Reading a minibinder's interface with the epsilon subunit of DNA polymerase III

A phenylalanine set in a loop of arginines and lysines marks this site on the target, the proofreading epsilon subunit of DNA polymerase III. Every verdict on binding here is a prediction drawn from a modelled interface, so structures and outcomes alike are computed rather than measured.

Target sequence: MSSRNTITTSSTSTATTATGTWDKRPRAAFDLETTGRNSRAARIVTASVTVVDADGSVITEHEWLADPGIEIPAEASEVHGVTTERARLEGRPAAEVTRELASVLQGLFDDGIPVIAFNASYDFTVLAAESARYGIPQLNRFPVLDPYIMNKQVDRFRKGKRTLTALCEEYKVNLDNAHTSAADALATLRMLDAMAGKFPKLRMAAGQLHQLQVGWAASQAADFQTYLRKTKPAAVIEGEWPVLPPEDASKGDF

Starting minibinder, 63 residues: SPDEEWKKLAARAQYFLDKGRFKAAFKTLEKVRKAARTNEQIEHTNNQYDELKLMGGPKFEGR

Co-folded model of the target and the binder:
């Protein structure tokens, strides 16, 4: 008697599940406000994750205010409006916020829901460093969509700043409370949707677009490093995306 | 000439960047951006903005 021991794996799904583009599917926006610019040292002050359905309607919102456990420099609080005193009095313990944020994001990644973040390597590196600090497992960070990387790629010769505010103005996206995590997260998502309308070549499966951004980020960093090295021969610009490696930040000497 | 105007402004912005005078660099870069016309000038100006973001801290990151 011949028993069938063959395990049949169907890698061919129906065309409807294989052909979805990120802009026609559920997607999430993620944003942080923090204590500073060094993503390996910065602590989370506020976080937001907003999930929208295929039509772009908000279905879930998560917001956190953390007590970072250190002073928030005036320079940072002037940007996002959260003072050390407010964070200490009203913020939750940083380890709790980090664990909950990581859990929400990991659930989205496990479900194949892309996470949109503007200049994503900053936010994911802050979260990676916080996670390591509190013994929280690292995210798989896939798929990620980064409108900053995308805009530099598809609108290379755009004049002016590539800030979230400037791009929202260009794409006519309302951003009433710039530099709050919630406002920035949702605006990032709306702006990316509008950019994909102007540049339809951005409409593809989120996983495919994630892989393209890895290369785009690396090339953009290399180009900027070449520019800087014309006058600063020791300059180093890290191009890893969507997260920088732990340890030595390899800060460029200028 | 217009190219000379852009060149003078870009050099002034670079002077402020090199001196760590980031507020002055930012104000000058707004003028550099308006004067830039060629793709080469635009790319150089964009690199100067990126340098300001790298050096100047949170108030110049524009998130």
């Amino acid at each position: 008697m011949s028993s069938r021991n063959t395990i049949t794996t169907s890698s061919t799904s129906t065309a409807t599940t294989a052909t979805g583009t990120w802009d026609k599917r559920p997607r999430a926006a993620f944003d942080l406000e923090t204590t500073g610019r060094n993503s390996r040292a910065a602590r989370i002050v506020t976080a937001s994750v907003t999930v929208v359905d295929a039509d772009g309607s908000v279905i879930t919102e998560h917001e956190w205010l953390a007590d970072p456990g250190i002073e928030i420099p005036a320079e940072a609080s002037e940007v996002h409006g959260v003072t050390t005193e407010r964070a200490r009095l009203e913020g939750r313990p940083a380890a709790e916020v980090t664990r909950e944020l990581a859990s929400v994001l990991q659930g989205l990644f496990d479900d194949g829901i892309p996470v949109i973040a503007f200049n994503a390597s900053y936010d994911f590196t802050v979260l990676a460093a916080e996670s390591a600090r509190y013994g929280i497992p690292q995210l798989n960070r896939f798929p990620v969509l980064d409108p900053y990387i995308m805009n530099k790629q598809v609108d290379r010769f755009r004049k002016g700043k590539r800030t979230l505010t400037a791009l929202c103005e260009e794409y006519k996206v309302n951003l009433d409370n710039a530099h709050t995590s919630a406002a920035d997260a949702l605006a990032t998502l709306r702006m990316l949707d509008a950019m994909a309308g102007k540049f339809p070549k951005l409409r593809m499966a989120a996983g495919q677009l994630h892989q393209l951004q890895v290369g785009w980020a690396a090339s953009q960093a290399a180009d900027f490093q070449t520019y800087l090295r014309k006058t600063k021969p020791a300059a180093v610009i890290e191009g890893e995306w969507p997260v920088l490696p732990p340890e030595d930040a390899s800060k460029g000497d200028f | 000439s217009p190219d000379e105007e852009w060149k003078k402004l870009a050099a002034r912005a670079q002077y402020f960047l090199d001196k760590g005078r980031f507020k002055a660099a930012f104000k000058t870069l707004e003028k550099v951006r308006k004067a830039a016309r060629t793709n080469e000038q635009i790319e150089h100006t964009n690199n100067q903005y990126d340098e300001l973001k790298l050096m100047g801290g949170p108030k110049f990151e524009g998130r």

The binder's third helix runs from that phenylalanine, target Phe157, past target Lys152 and Phe224, and leads into a tail near target Asp31. Each mutant is made from and compared with the baseline, the best design so far.

G56A replaces a glycine at the end of binder helix 3 that only grazes target Glu75. Is it deleterious to binding?

Prediction: No, it is highly advantageous, and this mutant becomes the baseline. Ala56 merely brushes target Arg37, but contacts shift elsewhere. Binder Glu30, Asp50 and Glu51 gain contacts with target Lys161, Tyr148 and Phe224, respectively, while binder Lys53, Leu54 and Pro58 lose others. Alanine favors a helix more than glycine does and may steady this final turn.

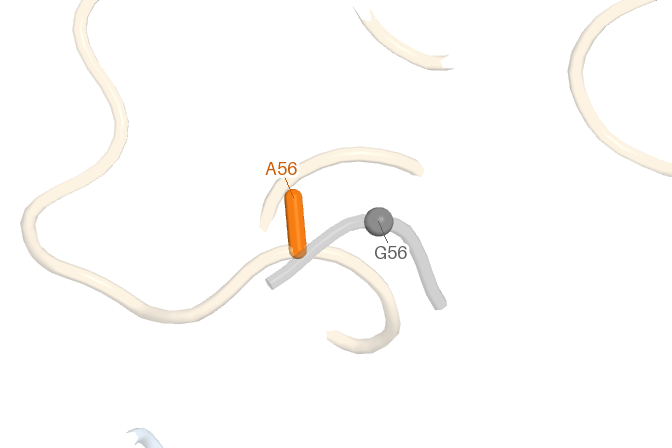
G56A, with no target residue near enough to draw; close-ups show the old side chain in gray, the new in orange and any target residues in blue. Only one of the repeated predictions is pictured each time, with dashes for its possible hydrogen bonds; the text goes by what most predictions agree on, which may be fewer bonds.

K34A/E43P changes binder Lys34 in helix 2, which grazes target Lys159, and binder Glu43 in helix 3, which forms a salt bridge with target Arg156 and rests on Phe157. Is binding worse or better?

Prediction: Worse. Pro43 keeps the ring contact but loses the salt bridge, and Ala34 remains peripheral. Proline may also strain the helix, though neither replacement is tested alone.

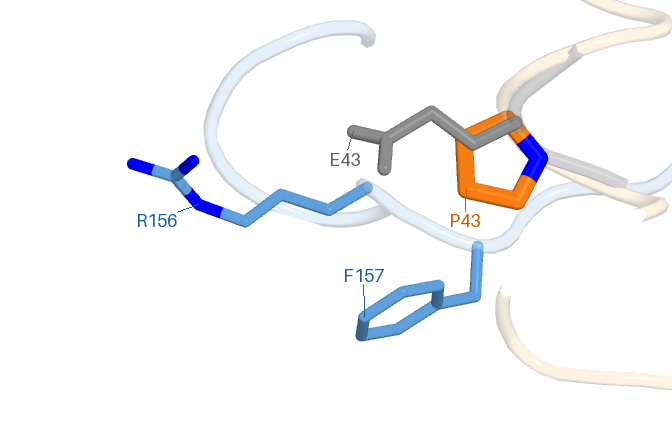
E43P beside target Arg156 and Phe157.

Binder Asp50, in helix 3, pairs with target Lys152, hydrogen-bonds to Tyr148 and lies against Phe224. Is D50Y worse at binding than the baseline?

Prediction: Yes, far worse. Tyr50 retains only the contact with target Phe224. A bulky neutral ring apparently cannot stand in for a short carboxylate serving both polar partners.

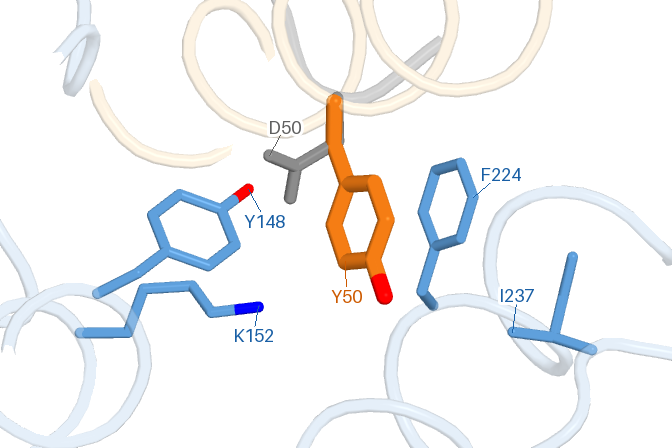
D50Y among target Tyr148, Lys152, Phe224 and Ile237.

Assume K8R is introduced in binder helix 1, where Lys8 has no lasting contact with the target. Is binding expected to drop?

Prediction: No, it stays level. Arg8 preserves the charge and likewise finds no steady partner.

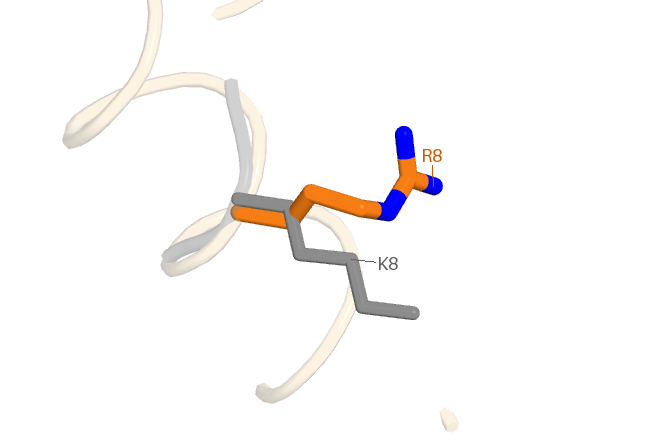
K8R, with no target residue within drawing distance.

Binder Asn39, early in helix 3, leans on target Phe157. What verdict describes the binding consequence of N39F?

Prediction: None. Phe39 meets the same ring, and binder Arg33 adds a backbone hydrogen bond to target Lys159. An aromatic side chain seems to offer little extra here.

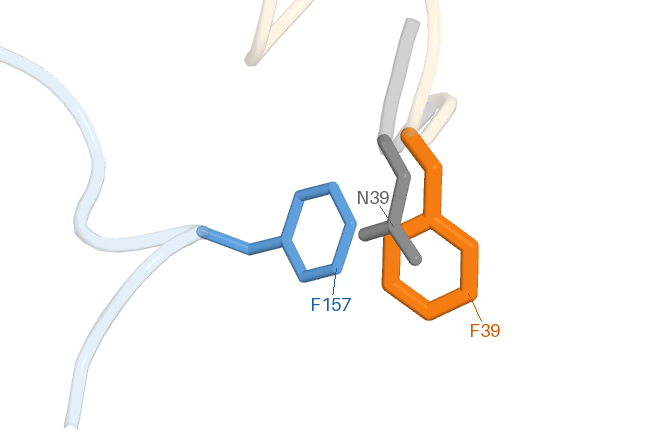
N39F next to target Phe157.

E30Y/N39M alters binder Glu30 in helix 2, salt-bridged to target Lys161, and binder Asn39, against target Phe157. Would binding get stronger?

Prediction: No, it would weaken. Met39 still touches the ring, but Tyr30 has no stable target contact. The lost interaction with the lysine is a plausible cause, although the replacements are not separated.

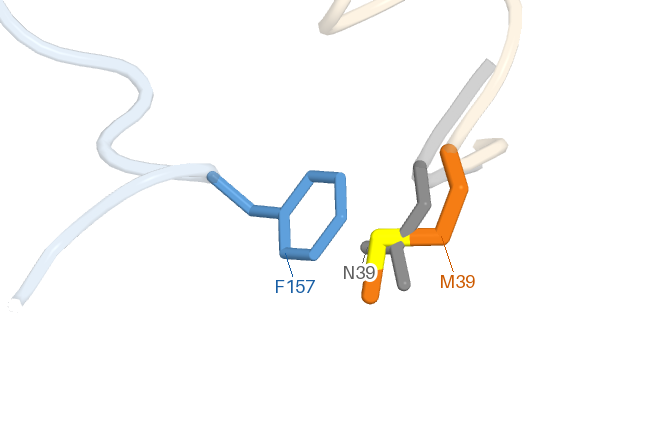
N39M next to target Phe157.

In the binder's tail, Lys59 forms a salt bridge with target Asp31 and a hydrogen bond to the backbone of target Leu32. Is K59H deleterious to binding?

Prediction: Yes, deleterious. His59 trades both for contact with target Val79, and binder Glu61 loses its hydrogen bond to target Thr165. Histidine, shorter and mostly uncharged, probably suits this acidic spot poorly.

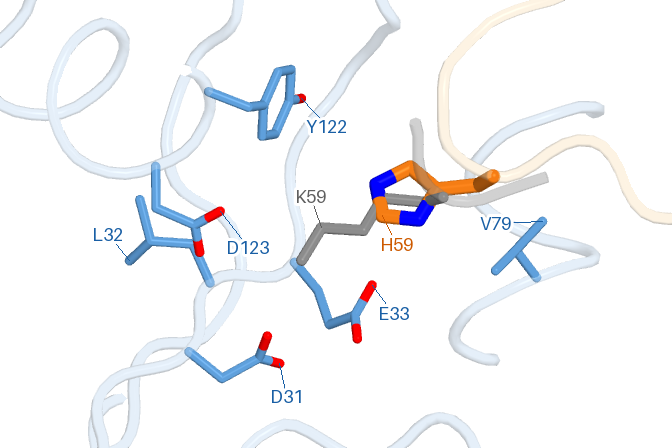
K59H with target Asp31, Leu32, Glu33 and Val79.

K59I puts a branched hydrocarbon in place of the same lysine, the partner of target Asp31 and Leu32. Is binding worse or better?

Prediction: Much worse. Ile59 rests on target Ala76, and binder Glu61 again loses its hydrogen bond. Isoleucine's side chain offers neither charge nor a hydrogen-bond donor, which likely explains the cost.

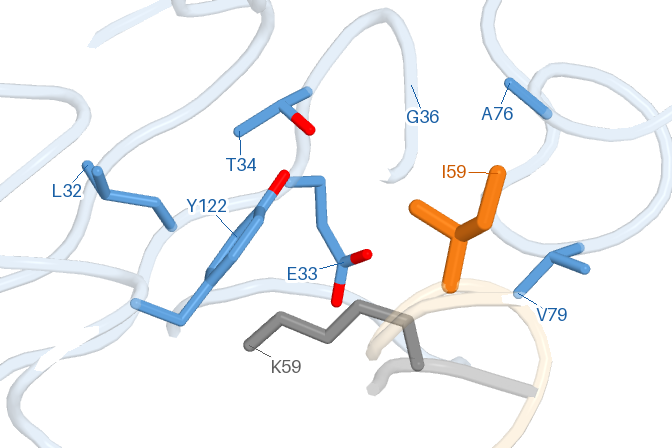
K59I with target Leu32, Glu33, Ala76 and Val79.

A56I/E61R changes binder Ala56, which skims target Arg37, and the tail's Glu61, which touches target Thr163 and His179 and hydrogen-bonds to Thr165. Is this mutant worse at binding than the baseline?

Prediction: No, they are comparable. Ile56 stays marginal, and Arg61 scarcely reaches target Thr163, suggesting that the glutamate's contacts are dispensable.

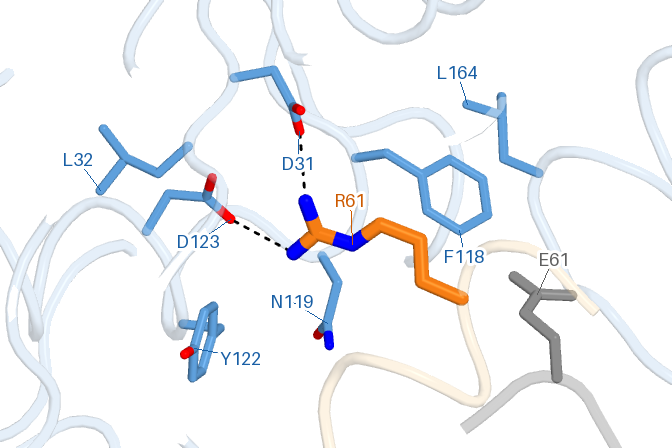
E61R, with the old binder laid onto the new pose, near target Asp31, Tyr122, Asp123 and Leu164.

Assume G57Y is introduced at the start of the binder's tail, where Gly57 hardly meets target Arg37. Is binding expected to drop?

Prediction: No, it holds level. Tyr57 hydrogen-bonds to target Glu33 and the Thr34 backbone and nestles among target Gly36, Glu75, Ala76, Val79 and His80. The contacts do not explain why this brings no gain.

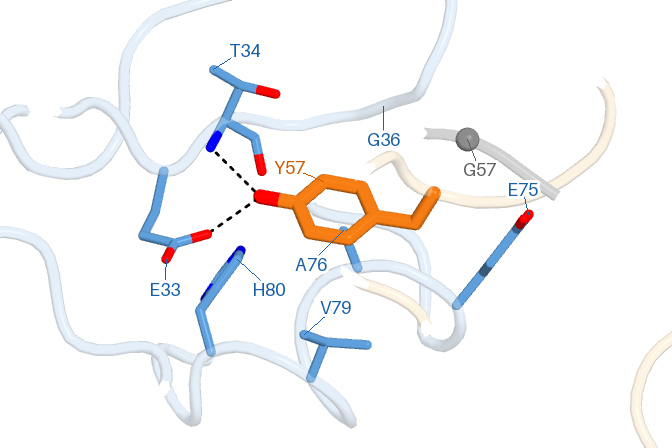
G57Y among target Glu33, Thr34, Glu75, Val79 and His80.

E51F/R63Q replaces binder Glu51 in helix 3, which lies against target Phe224 and Leu228 and pairs with Lys232, and binder Arg63, which has no steady partner in this baseline. What is the consequence for binding?

Prediction: None. Phe51 touches the same target residues plus Phe254, while Gln63 reaches target Val79. Added nonpolar contact may offset the lost salt bridge.

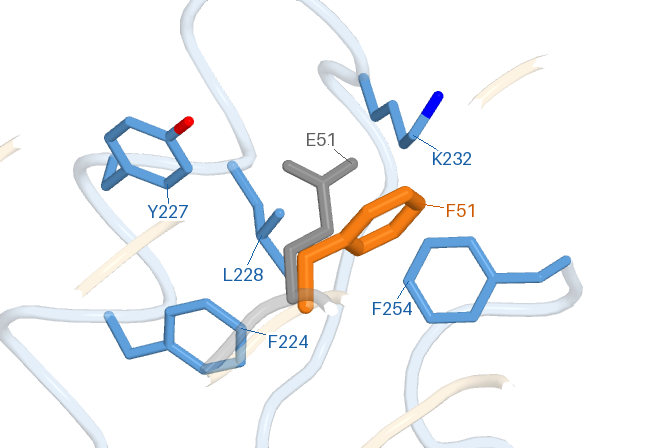
E51F among target Phe224, Leu228, Lys232 and Phe254.

Binder Phe26 in helix 2 rests on target Lys161, and binder Ile42 in helix 3 on target Phe157 and Lys159. Would F26Y/I42M strengthen binding?

Prediction: No, it would stay about the same. Tyr26 adds a hydrogen bond to target Lys161, and binder Asn46 one to the target Arg156 backbone, but Met42 lets go of target Lys159. Gains and losses may cancel.

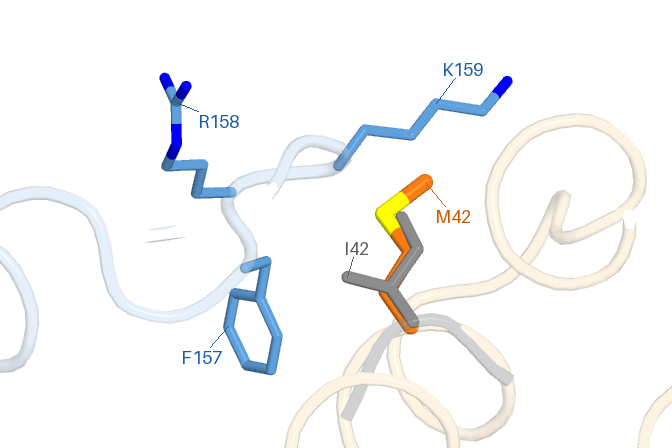
I42M beside target Phe157, Arg158 and Lys159.

Binder Arg33, in helix 2, lies along target Lys159 and Gly160. Is R33W deleterious to binding?

Prediction: No, it is neutral. Trp33 extends the contact to target Lys161 and makes a backbone hydrogen bond to Lys159, perhaps compensating for the salt bridge that binder Glu30 loses.

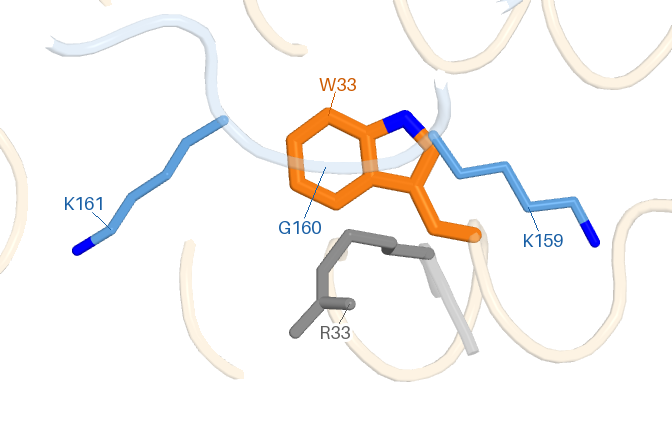
R33W along target Lys159, Gly160 and Lys161.

I42L/P58F changes binder Ile42, against target Phe157 and Lys159, and the tail's Pro58, against target Arg37 and Tyr122. Is binding worse or better?

Prediction: Worse. Leu42 keeps the same partners, whereas Phe58 moves to target Gly36, Glu75, Ala76 and Val79. Among other losses, binder Lys59 no longer pairs with target Asp31. A displaced tail may be responsible, but neither replacement is isolated.

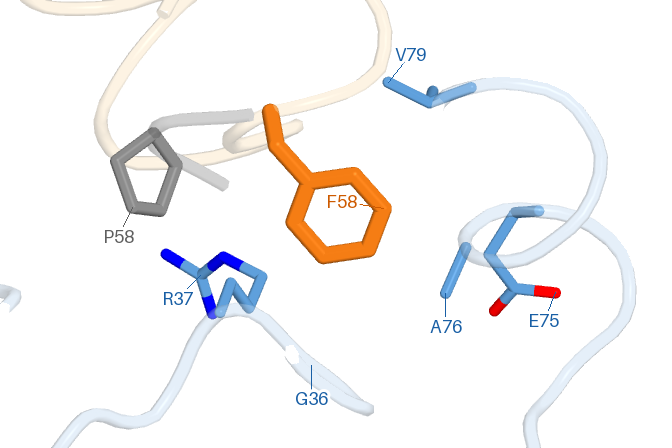
P58F, with the old binder laid onto the new pose, near target Gly36, Arg37, Glu75, Ala76 and Val79.

E30K/K59M replaces binder Glu30 and Lys59, salt-bridged to target Lys161 and Asp31, respectively. Is this mutant worse at binding than the baseline?

Prediction: Yes, by a wide margin. Neither new residue holds a target contact, and binder Glu51, Lys53 and Glu61 also lose interactions. Removing both charge pairs probably compounds the damage, and Lys30 may be repelled by the target's basic loop.

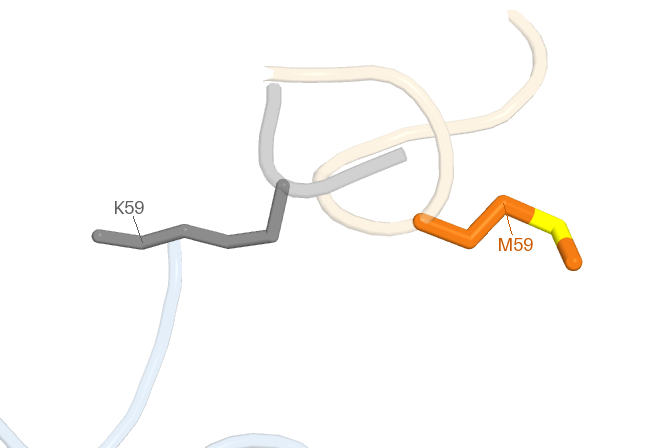
K59M, with the old binder laid onto the new pose and no target residue close enough to draw.

Assume N39F/M55L is introduced in binder helix 3, where Asn39 touches target Phe157 and Met55 makes a backbone hydrogen bond to target Arg37. Is binding expected to drop?

Prediction: No, it remains level. Both contacts persist, as is reasonable for a ring against a ring and a bond made through the backbone.

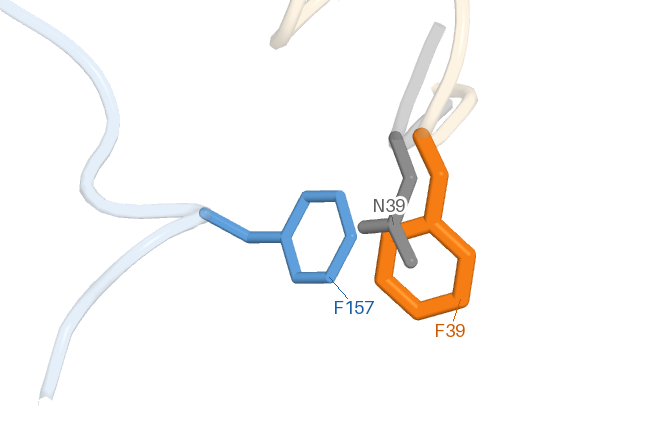
N39F against target Phe157.

R33A/M55L shortens binder Arg33, which lies along target Lys159 and Gly160, and replaces binder Met55, backbone-bonded to target Arg37. What verdict describes the binding consequence?

Prediction: Improvement. Both replacements enter the baseline. Ala33 only skims the loop, Leu55 keeps the backbone bond, and binder Asn46 gains a hydrogen bond to the target Arg156 backbone. Since M55L changes little alongside N39F, R33A is the likelier contributor, though it is not tested alone. Removing positive charge near the basic loop may help, provided it does not cost binder Glu30 its salt bridge, as tryptophan does.

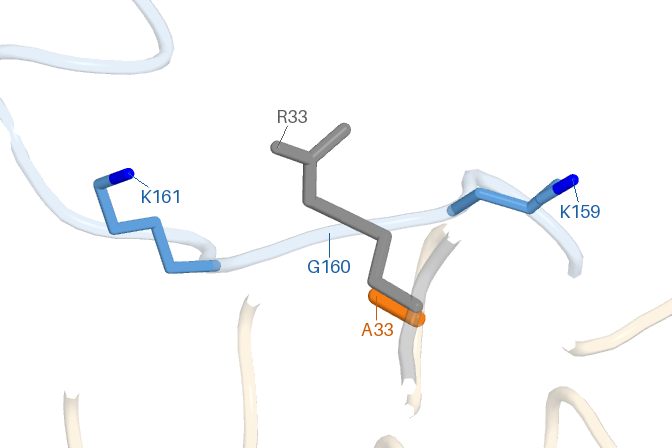
R33A beside target Lys159, Gly160 and Lys161.

In the binder's tail, Glu61 touches target Thr163 and His179 and hydrogen-bonds to Thr165. If the binder carried E61F, would binding get stronger?

Prediction: No, it would stay about the same. Phe61 has no steady partner, and binder Lys59 exchanges a salt bridge with target Glu33 for one with target Asp123. The acidic patch seems to accommodate some movement of the tail.

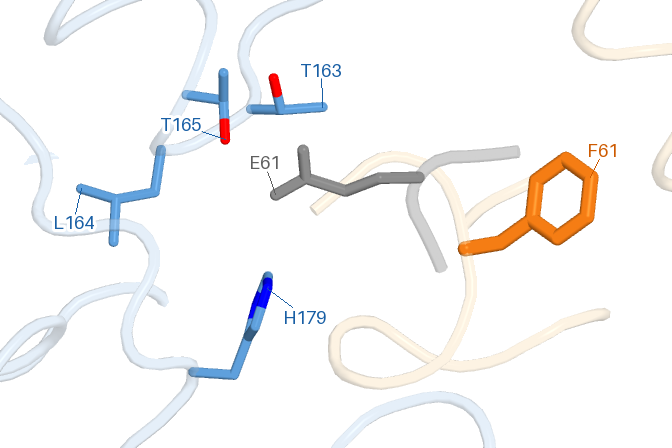
E61F near target Thr163, Leu164, Thr165 and His179.

The best design overall carries R33A/M55L/G56A and is predicted to bind far better than the start.

Final sequence: SPDEEWKKLAARAQYFLDKGRFKAAFKTLEKVAKAARTNEQIEHTNNQYDELKLLAGPKFEGR

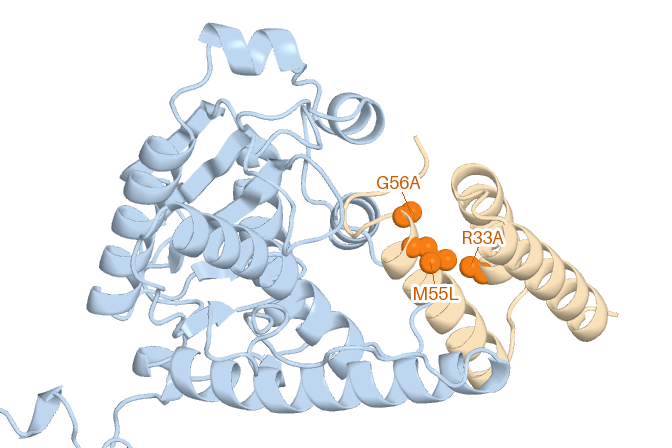
The whole final complex, with the target pale blue, the binder pale orange and the side chains that differ from the start as orange spheres.

The predictions favor a binder that complements the target's charges. The clearest needs are aspartate at binder position 50, facing target Lys152 and Tyr148, and lysine at 59, facing the acidic patch around target Asp31. Evidence from paired replacements also supports glutamates at binder positions 30 and 43, opposite target Lys161 and Arg156. Around these anchors, the models prefer alanine to glycine at 56 and, with leucine at 55, a small neutral residue at 33.

Binder positions 8, 39, 51, 57 and 61 accept at least some replacements with little predicted change, and added aromatic contacts bring no clear gain. The changes to avoid are those that remove the anchoring charges and, less certainly, proline within helix 3 or a bulky ring in place of binder Pro58.